Designing a helical minibinder against a Bdellovibrio DSBA-like protein

The site on this target, a DSBA-like thioredoxin domain-containing protein from Bdellovibrio, poses a problem of mixed chemistry. Leucine, valine and phenylalanine side chains lie among arginines, aspartates and glutamines, so a binder has to cover nonpolar surface while accommodating polar groups that are costly to take out of water. All structures and binding outcomes here are computed predictions, not measurements.

Target sequence: MKHKAVLYSDFNCPFCYALEERLVALRLAAFVEWRGVQHAPELTVPMQLANLGFAQSIEREVVMVKELMPEVDIAFPIGKPNTLKAIQYSIAASRQDPLLGLVFRHTLAREFWVNGEDISDEAIIKNVAHQFQLDSLRVDSAAESEADRWQREWQHLGTGAVPTLVRDDGETLTGLQSVEALKGFFGE

Starting binder, 65 residues: MSEEELFELTFSFYIKLQSILYYLETYGDNSPETQEMIRKLKKVIKEFRKELRRMAERARRRRRR

The two are predicted to dock like this:
Amino acid sequence: MKHKAVLYSDFNCPFCYALEERLVALRLAAFVEWRGVQHAPELTVPMQLANLGFAQSIEREVVMVKELMPEVDIAFPIGKPNTLKAIQYSIAASRQDPLLGLVFRHTLAREFWVNGEDISDEAIIKNVAHQFQLDSLRVDSAAESEADRWQREWQHLGTGAVPTLVRDDGETLTGLQSVEALKGFFGE
Amino acid sequence: MSEEELFELTFSFYIKLQSILYYLETYGDNSPETQEMIRKLKKVIKEFRKELRRMAERARRRRRR
């Protein structure tokens, strides 16, 4: 029987994006409870276009992702978006339908990482919702409270790291992990 | 195969189709053949999206019963 785990993940982290793509490819997504967090909550809406130092660090991270997971579709981003609304809308989507919520948040991540769209912009988020006929999707106080609770949980872990997997027995994995490490972590 | 396993498999194929589309749009030439392949692939992706929605809806109805 496979373990279950909690995943603390941020939409604007390329290692988080790549890990989630790998989990889908391995058909492990059903064993993961996604908990969206912000490792950089100070970021603006709309997203700030990259400056020299900011662009260099995210470009280096994307290069590392391409080396670790050459099969992943990932482009060099032109900015770094605030992810709060993306997280809150993803919570709302999952509350309506957990399976459709999974597809929704992966599609939203690809809008940023593949198509370069500003996922801090509610119009972009609602376009993704429209693709799945979730046009009535709204962020309510429950979604806001859940996002805040996940943020505090992740901060109390003290790692400061995304992605972080916490298995149901307390074992953790951080960062973009190999196929073999993920299979071992979740069990046979 | 369980419904969950079938959903995850279908979702993984949907992602792979999107990867093929990304490759064609990024590195493909402007030939009529390539553009026709892109058009056909977009149609297949839309059908997979419809099926994923139907599968999710069926699973949700079963949980509520």
């Amino acid at each position: 029987m496979k373990h279950k785990a909690v995943l603390y993940s941020d939409f604007n982290c390329p290692f988080c994006y790549a890990l989630e793509e790998r989990l889908v490819a391995l058909r492990l997504a059903a064993f993961v409870e996604w908990r969206g967090v912000q490792h950089a909550p100070e970021l603006t809406v709309p997203m700030q276009l990259a400056n020299l130092g900011f662009a260099q660090s995210i470009e280096r991270e994307v290069v590392m992702v391409k080396e670790l997971m050459p099969e992943v579709d990932i482009a060099f981003p032109i900015g770094k978006p605030n992810t709060l609304k993306a997280i809150q809308y993803s919570i709302a989507a999952s509350r309506q339908d957990p399976l459709l919520g999974l597809v929704f948040r992966h599609t939203l991540a690809r809008e940023f990482w593949v198509n370069g769209e500003d996922i801090s912009d509610e119009a972009i988020i609602k376009n993704v919702a429209h693709q799945f006929q979730l046009d009535s999707l709204r962020v309510d106080s429950a979604a806001e409270s859940e996002a805040d609770r996940w943020q505090r949980e992740w901060q109390h872990l003290g790692t400061g790291a995304v992605p972080t997997l916490v298995r149901d027995d307390g074992e953790t994995l951080t960062g973009l992990q190999s196929v073999e490490a993920l299979k071992g972590f979740f069990g046979e | 195969m369980s419904e969950e396993e079938l959903f995850e498999l279908t979702f993984s194929f949907y992602i792979k189709l999107q990867s093929i589309l990304y490759y064609l749009e990024t590195y493909g030439d402007n030939s009529p053949e390539t553009q026709e392949m892109i058009r056909k692939l977009k149609k297949v992706i839309k059908e997979f999206r419809k099926e994923l929605r139907r599968m999710a809806e069926r699973a949700r109805r079963r949980r509520r019963r």

The binder has two helices. The first presents F7, E8, L9, F11, I15, Q18, S19 and Y22 to the target, and the second presents R49, R53, A56 and R60. Each trial is made from, and compared with, the best design so far, called the baseline.

Trial 1. With F7W, the design is expected to be a much weaker binder. In the baseline, F7 on the first helix rests against target L99 and V103, whereas the tryptophan variant has no reliable predicted placement. Both side chains are aromatic, so the likely difficulty is fitting the larger indole into the same space.

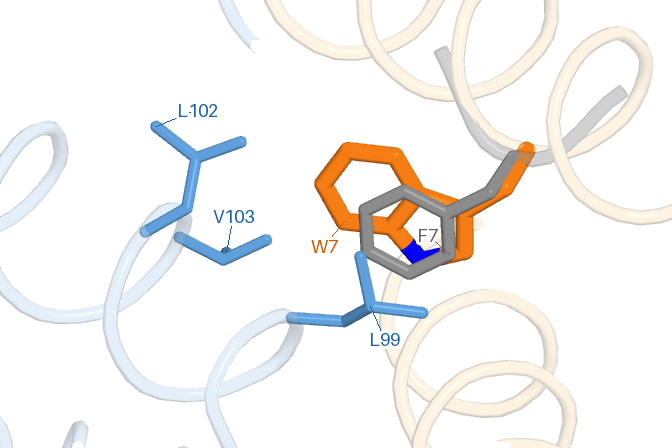
F7W is overlaid on the baseline pose near target L99, L102 and V103, with the old side chain gray, the new one orange and target residues blue. In every panel, a dashed line is a polar contact in that particular model; the text goes by what most predictions agree on, which may be fewer bonds.

Trial 2. R63V, near the end of the second helix, is expected to give a weaker binder. The arginine only grazes target D97 and P98, and valine makes no lasting contact. Elsewhere, binder Y14 gains a hydrogen bond to target T107, while binder L9 leaves target R27. The cost may come from losing a positive charge near D97, or from valine's poorer fit to a helix.

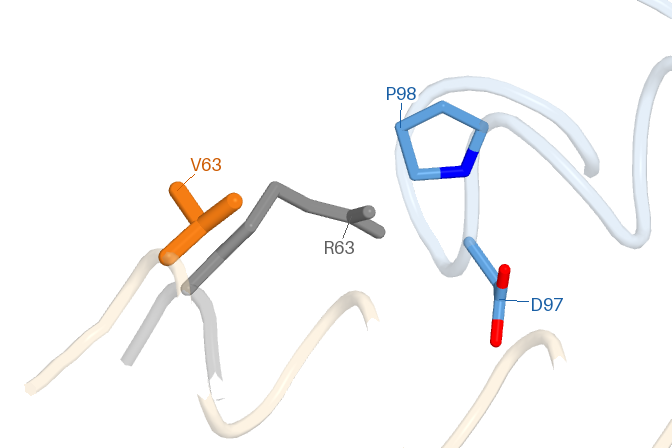
R63V is shown beside target D97 and P98.

Trial 3. Making F11L and Y22E together yields what is expected to be a far weaker binder. Baseline F11 sits among target V24, L102, V103 and H106, and Y22 lies against target D73 and V114. The variant cannot be placed with confidence. Leucine may underfill the nonpolar patch and glutamate may repel D73, but their effects cannot be separated.

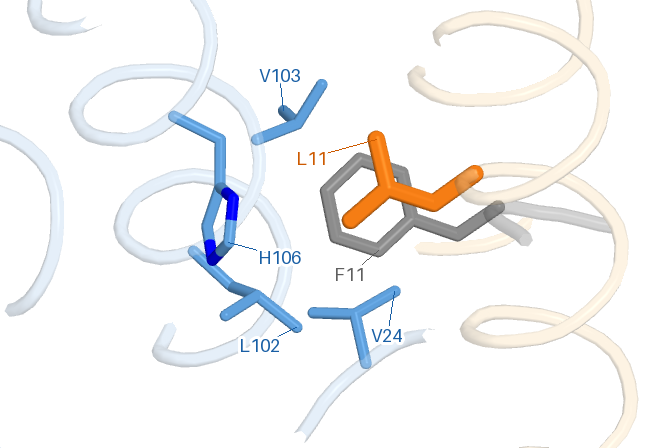
F11L is shown among target V24, L102, V103 and H106.

Trial 4. A much weaker binder is expected from R60E. On the second helix, R60 forms a salt bridge with target D97, and with glutamate there the prediction settles on no dependable arrangement. The substitution replaces an attracting pair with like charges, which plausibly unseats this end of the helix.

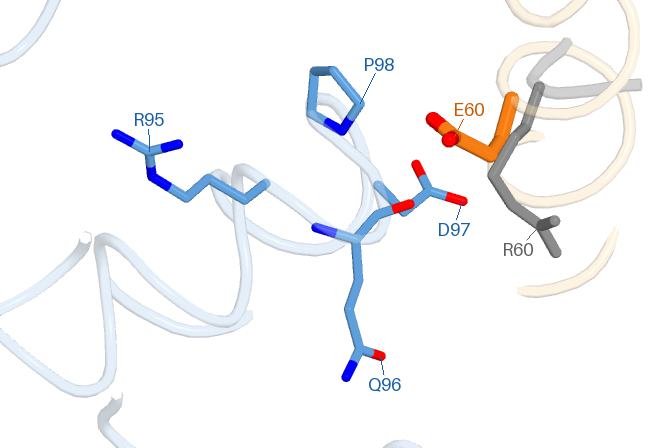
R60E is overlaid on the baseline pose beside target R95, Q96, D97 and P98.

Trial 5. The pair M1Q and Y22A is expected to make a far weaker binder. Binder position 1 has no persistent target contact with either residue. Where Y22 lies against target D73 and V114, alanine only brushes them and N115. Other contacts shift: binder Y14 gains target V103 and a hydrogen bond to T107, and binder I15 gains target R110, while binder E8 and L9 lose their packing against target A30 and R27, respectively. Removal of the ring is the likelier cause, though it is not tested alone.

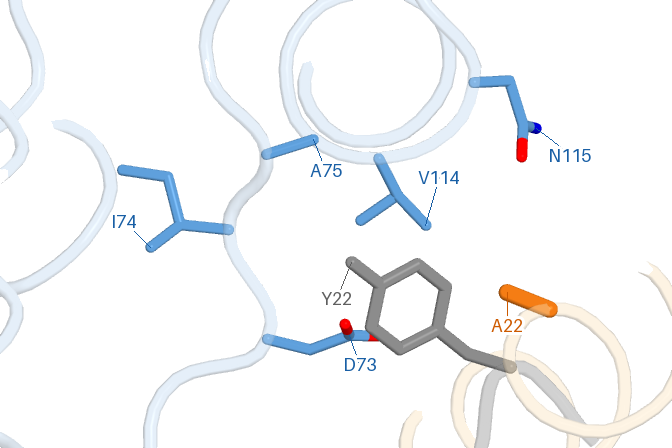
Y22A is shown with target D73, I74, A75, V114 and N115.

Trial 6. F7L leaves a design expected to be a much weaker binder. The phenyl ring's contact with target L99 and V103 gives way to an uncertain placement of the whole binder. Since both leucine and tryptophan fare badly, hydrophobicity alone seems insufficient, and the size and flat shape of phenylalanine probably matter.

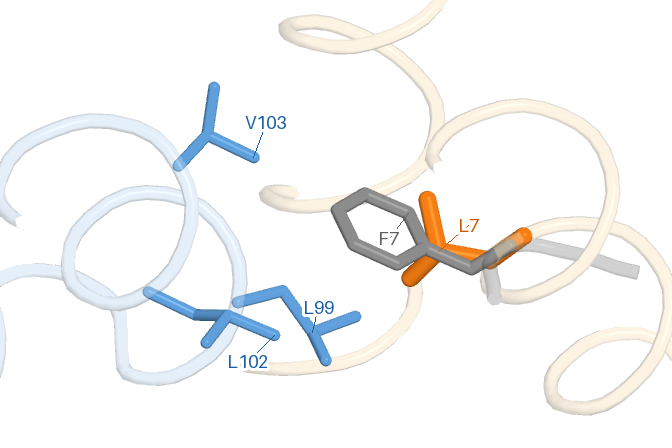
F7L is overlaid on the baseline pose near target L99, L102 and V103.

Trial 7. The Q18Y variant is expected to be a far weaker binder than the baseline. Q18, on the first helix, lies against target R110, and no trustworthy complex emerges with tyrosine. Aromatic rings can stack on arginine, but this spot may lack room for a rigid ring in place of a flexible amide.

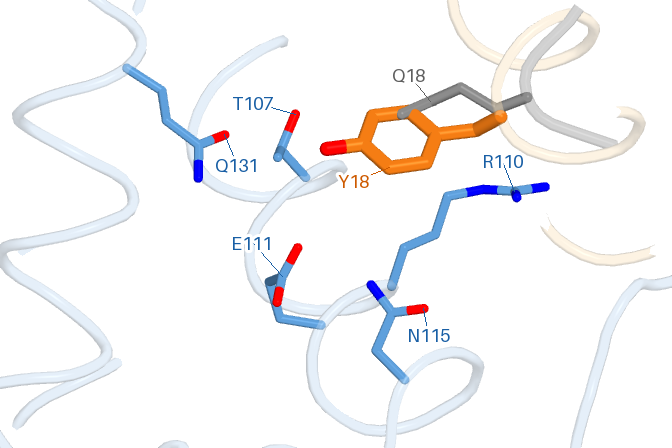
Q18Y is shown with target T107, R110, E111, N115 and Q131.

Trial 8. For A56K, the expectation is a much weaker binder. The small A56 side chain on the second helix fits against target L99 and L100, while the lysine variant has no well-defined position on the target. A long, charged side chain would probably crowd these leucines and be poorly solvated beside them.

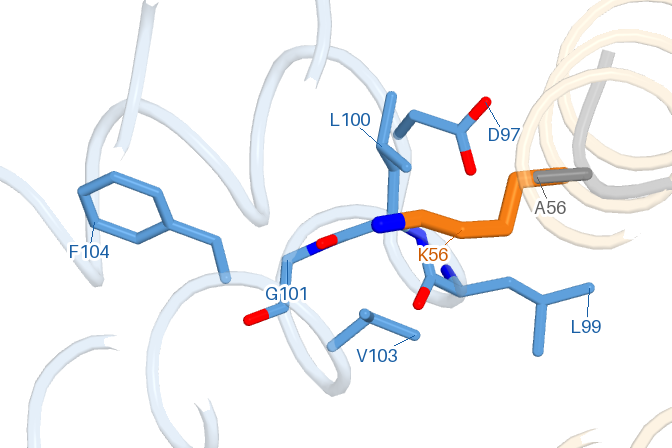
A56K is overlaid on the baseline pose near target D97, L99, L100, V103 and F104.

Trial 9. L9K is expected to produce a far weaker binder. L9, on the first helix, leans on target R27, and with lysine the binding arrangement becomes uncertain. Leucine can pack along the hydrocarbon part of an arginine, whereas lysine brings a like charge, so repulsion is a reasonable explanation.

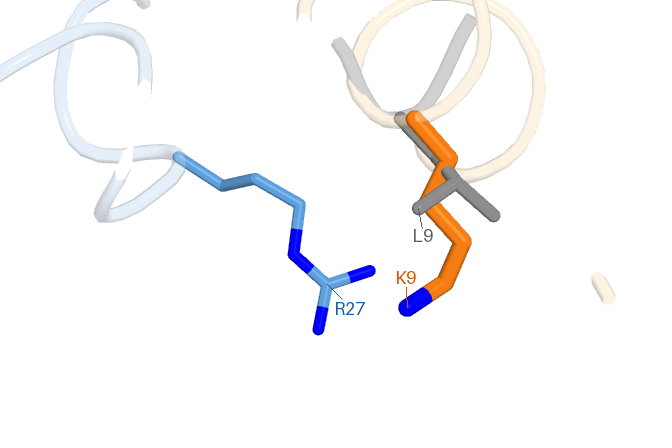
L9K is overlaid on the baseline pose beside target R27.

Trial 10. With E8Q, the design is expected to be a stronger binder, and it becomes the baseline. E8, on the first helix, touches target R27 and A30 and hydrogen bonds to the A30 backbone. Glutamine keeps only the packing against A30, so the contacts do not explain the gain. One possibility is that partly burying a negative charge here costs more than the nearby arginine repays.

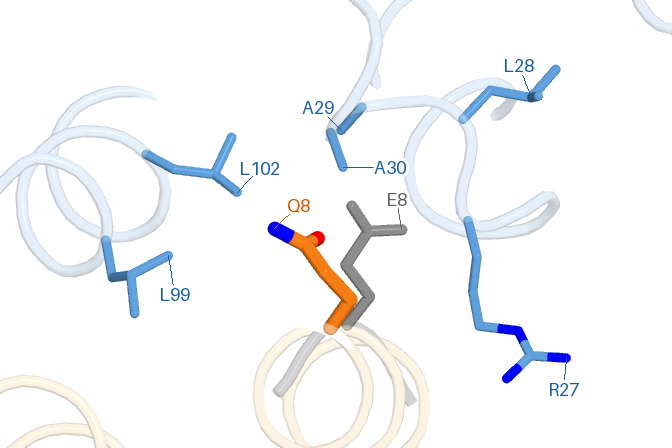
E8Q is shown with target R27, A29, A30, L99 and L102.

Trial 11. Combining F7Y and R63Y is expected to give a much weaker binder than the new baseline. There, F7 meets target L99 and V103, and R63 just reaches target P98; the variant finds no convincing placement. A hydroxyl pressed against nonpolar residues would be consistent with the sensitivity of position 7, but R63Y may also contribute.

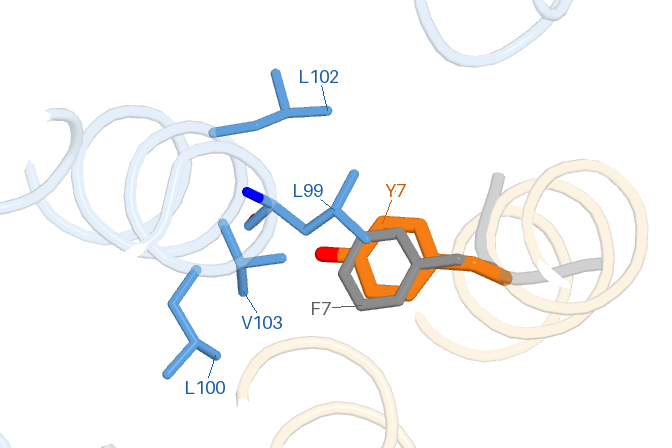
F7Y is overlaid on the baseline pose near target L99, L100, L102 and V103.

Trial 12. F7W, now made in the design carrying Q8, is again expected to be a far weaker binder. Phenylalanine's packing against target L99 and V103 is replaced by no reliable complex. The gain at position 8 does not rescue tryptophan, which supports a local limit on size or shape.

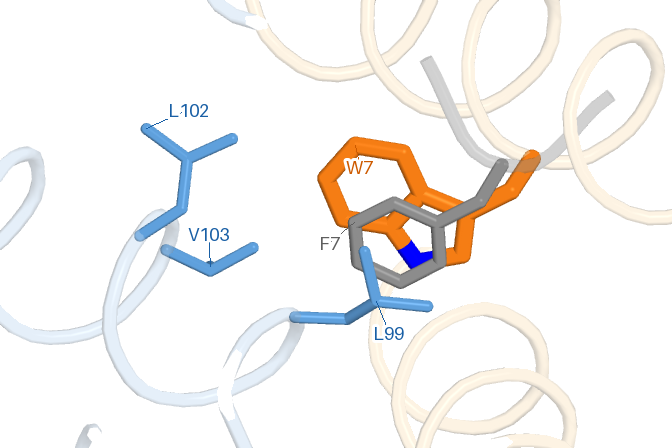
F7W is overlaid on the baseline pose with target L99, L102 and V103.

Trial 13. A much weaker binder is expected when F7L and Y22L are made together. Baseline F7 contacts target L99 and V103, and Y22 now hydrogen bonds to the backbone of target I74 as well as lying against D73 and V114. The variant's position on the target is unresolved. Leucine cannot supply that hydrogen bond, but F7L is damaging alone in trial 6, so the share due to Y22L is unknown.

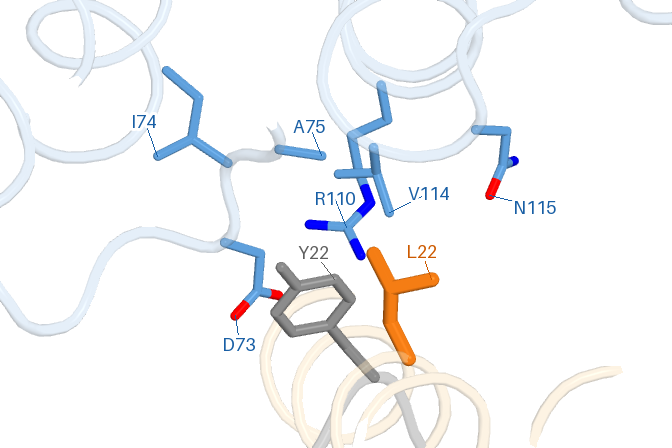
Y22L is overlaid on the baseline pose near target D73, I74, R110 and V114.

Trial 14. R49N with R63E, both on the second helix, is expected to make a far weaker binder. R49 lies along target Q131 and F132, and R63 skims target P98. After the substitutions, no dependable arrangement is predicted. Asparagine may be too short to replace the arginine's packing, and glutamate adds negative charge in the vicinity of target D97. Either or both could be responsible.

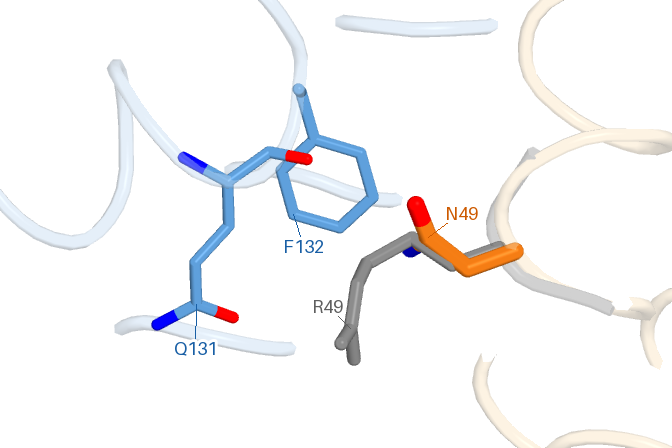
R49N is overlaid on the baseline pose beside target Q131 and F132.

Trial 15. The Y22F variant is expected to be a much weaker binder. Y22 rests against target D73 and V114 and hydrogen bonds to the I74 backbone, while the phenylalanine variant cannot be positioned reliably. Only the hydroxyl is removed, which suggests that this polar group helps to hold the ring against the target loop.

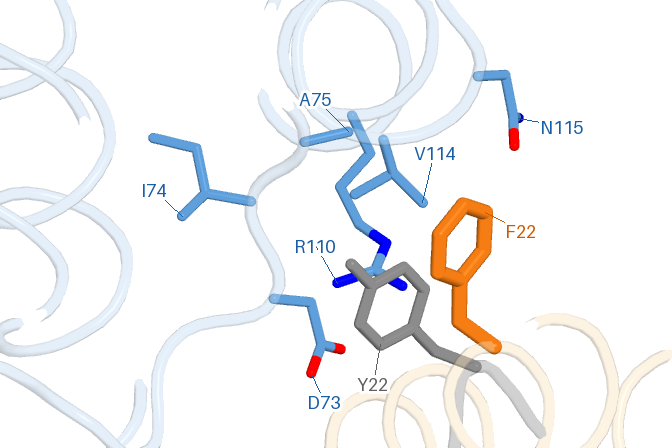
Y22F is overlaid on the baseline pose near target D73, I74, A75 and V114.

Trial 16. Q8I is expected to give a stronger binder and is carried forward. Glutamine packs against only target A30, whereas isoleucine reaches target R27, A29, A30 and L102. Binder E4 also gains contact with target A30 and L99. The progression from glutamate through glutamine to isoleucine suggests that this spot prefers nonpolar packing, despite the arginine beside it.

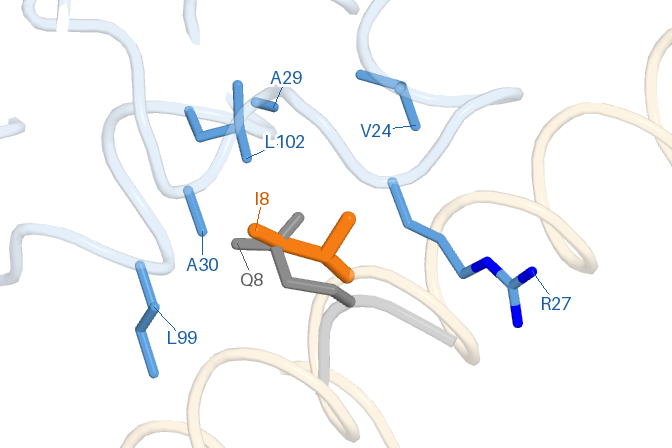
Q8I is shown among target V24, R27, A29, A30, L99 and L102.

Trial 17. With S12A and R53V together, a stronger binder is expected, and both substitutions are kept. Binder position 12 only brushes target V24, as serine or as alanine. R53 contacts just target Q133 in this baseline, while valine meets both F132 and Q133. Binder Y22 regains its hydrogen bond to the target I74 backbone, although binder E4 loses target A30 and L99, and binder I8 loses target A29. Valine may suit the aromatic F132, and alanine may steady the first helix, but neither can be credited alone.

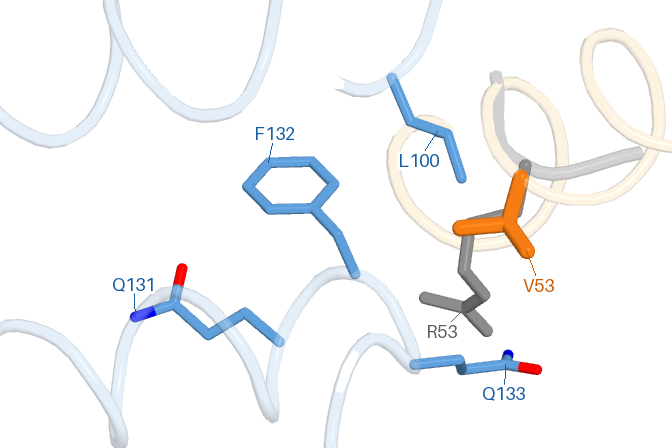
R53V is shown with target L100, Q131, F132 and Q133.

The best design is the one from trial 17. It carries E8I, S12A and R53V relative to the start, has a confidently predicted interface, and is expected to be a much stronger binder than the starting design.

Final sequence: MSEEELFILTFAFYIKLQSILYYLETYGDNSPETQEMIRKLKKVIKEFRKELVRMAERARRRRRR

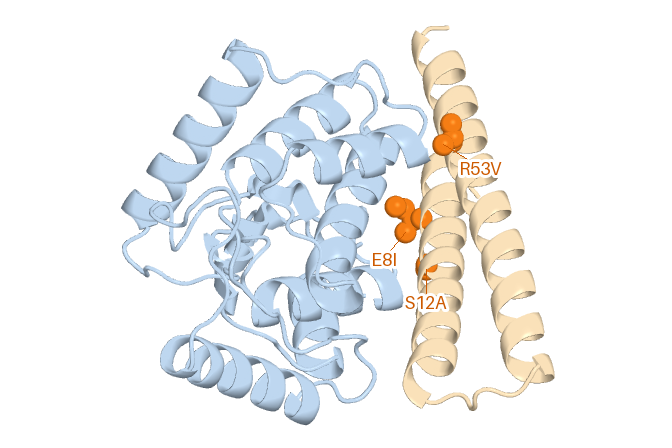
The whole final complex is shown with the target pale blue, the binder pale orange and the side chains that differ from the start as orange spheres.

The predictions favor a closely fitted nonpolar center on the binder's first helix, with F7 against target L99 and V103, and F11 among target V24, L102, V103 and H106. Position 7 prefers phenylalanine to both leucine and tryptophan, while the case for F11 rests on its contacts and a paired substitution. Beside target R27, the favored residues are aliphatic: isoleucine at binder position 8, whose packing narrows to R27 in the final complex, and leucine at 9. Binder position 22 calls for tyrosine, apparently for both its ring and its hydrogen bond to the target I74 backbone. Binder I15 against target H106 and binder S19 hydrogen bonded to target D73 complete this face, though neither is varied.

On the second helix, the predictions favor small A56 against target L100 and positive R60 opposite target D97. Binder R49 and V53 cover target Q131 to Q133, with support only from paired substitutions, and arginine is preferred to valine at 63 despite its marginal contact. The changes to avoid in the binder are resizing F7, removing the Y22 hydroxyl, putting tyrosine at 18, reversing the charge at 60, and placing glutamate at 8 or lysine at 9 or 56, where nonpolar side chains are predicted to serve better.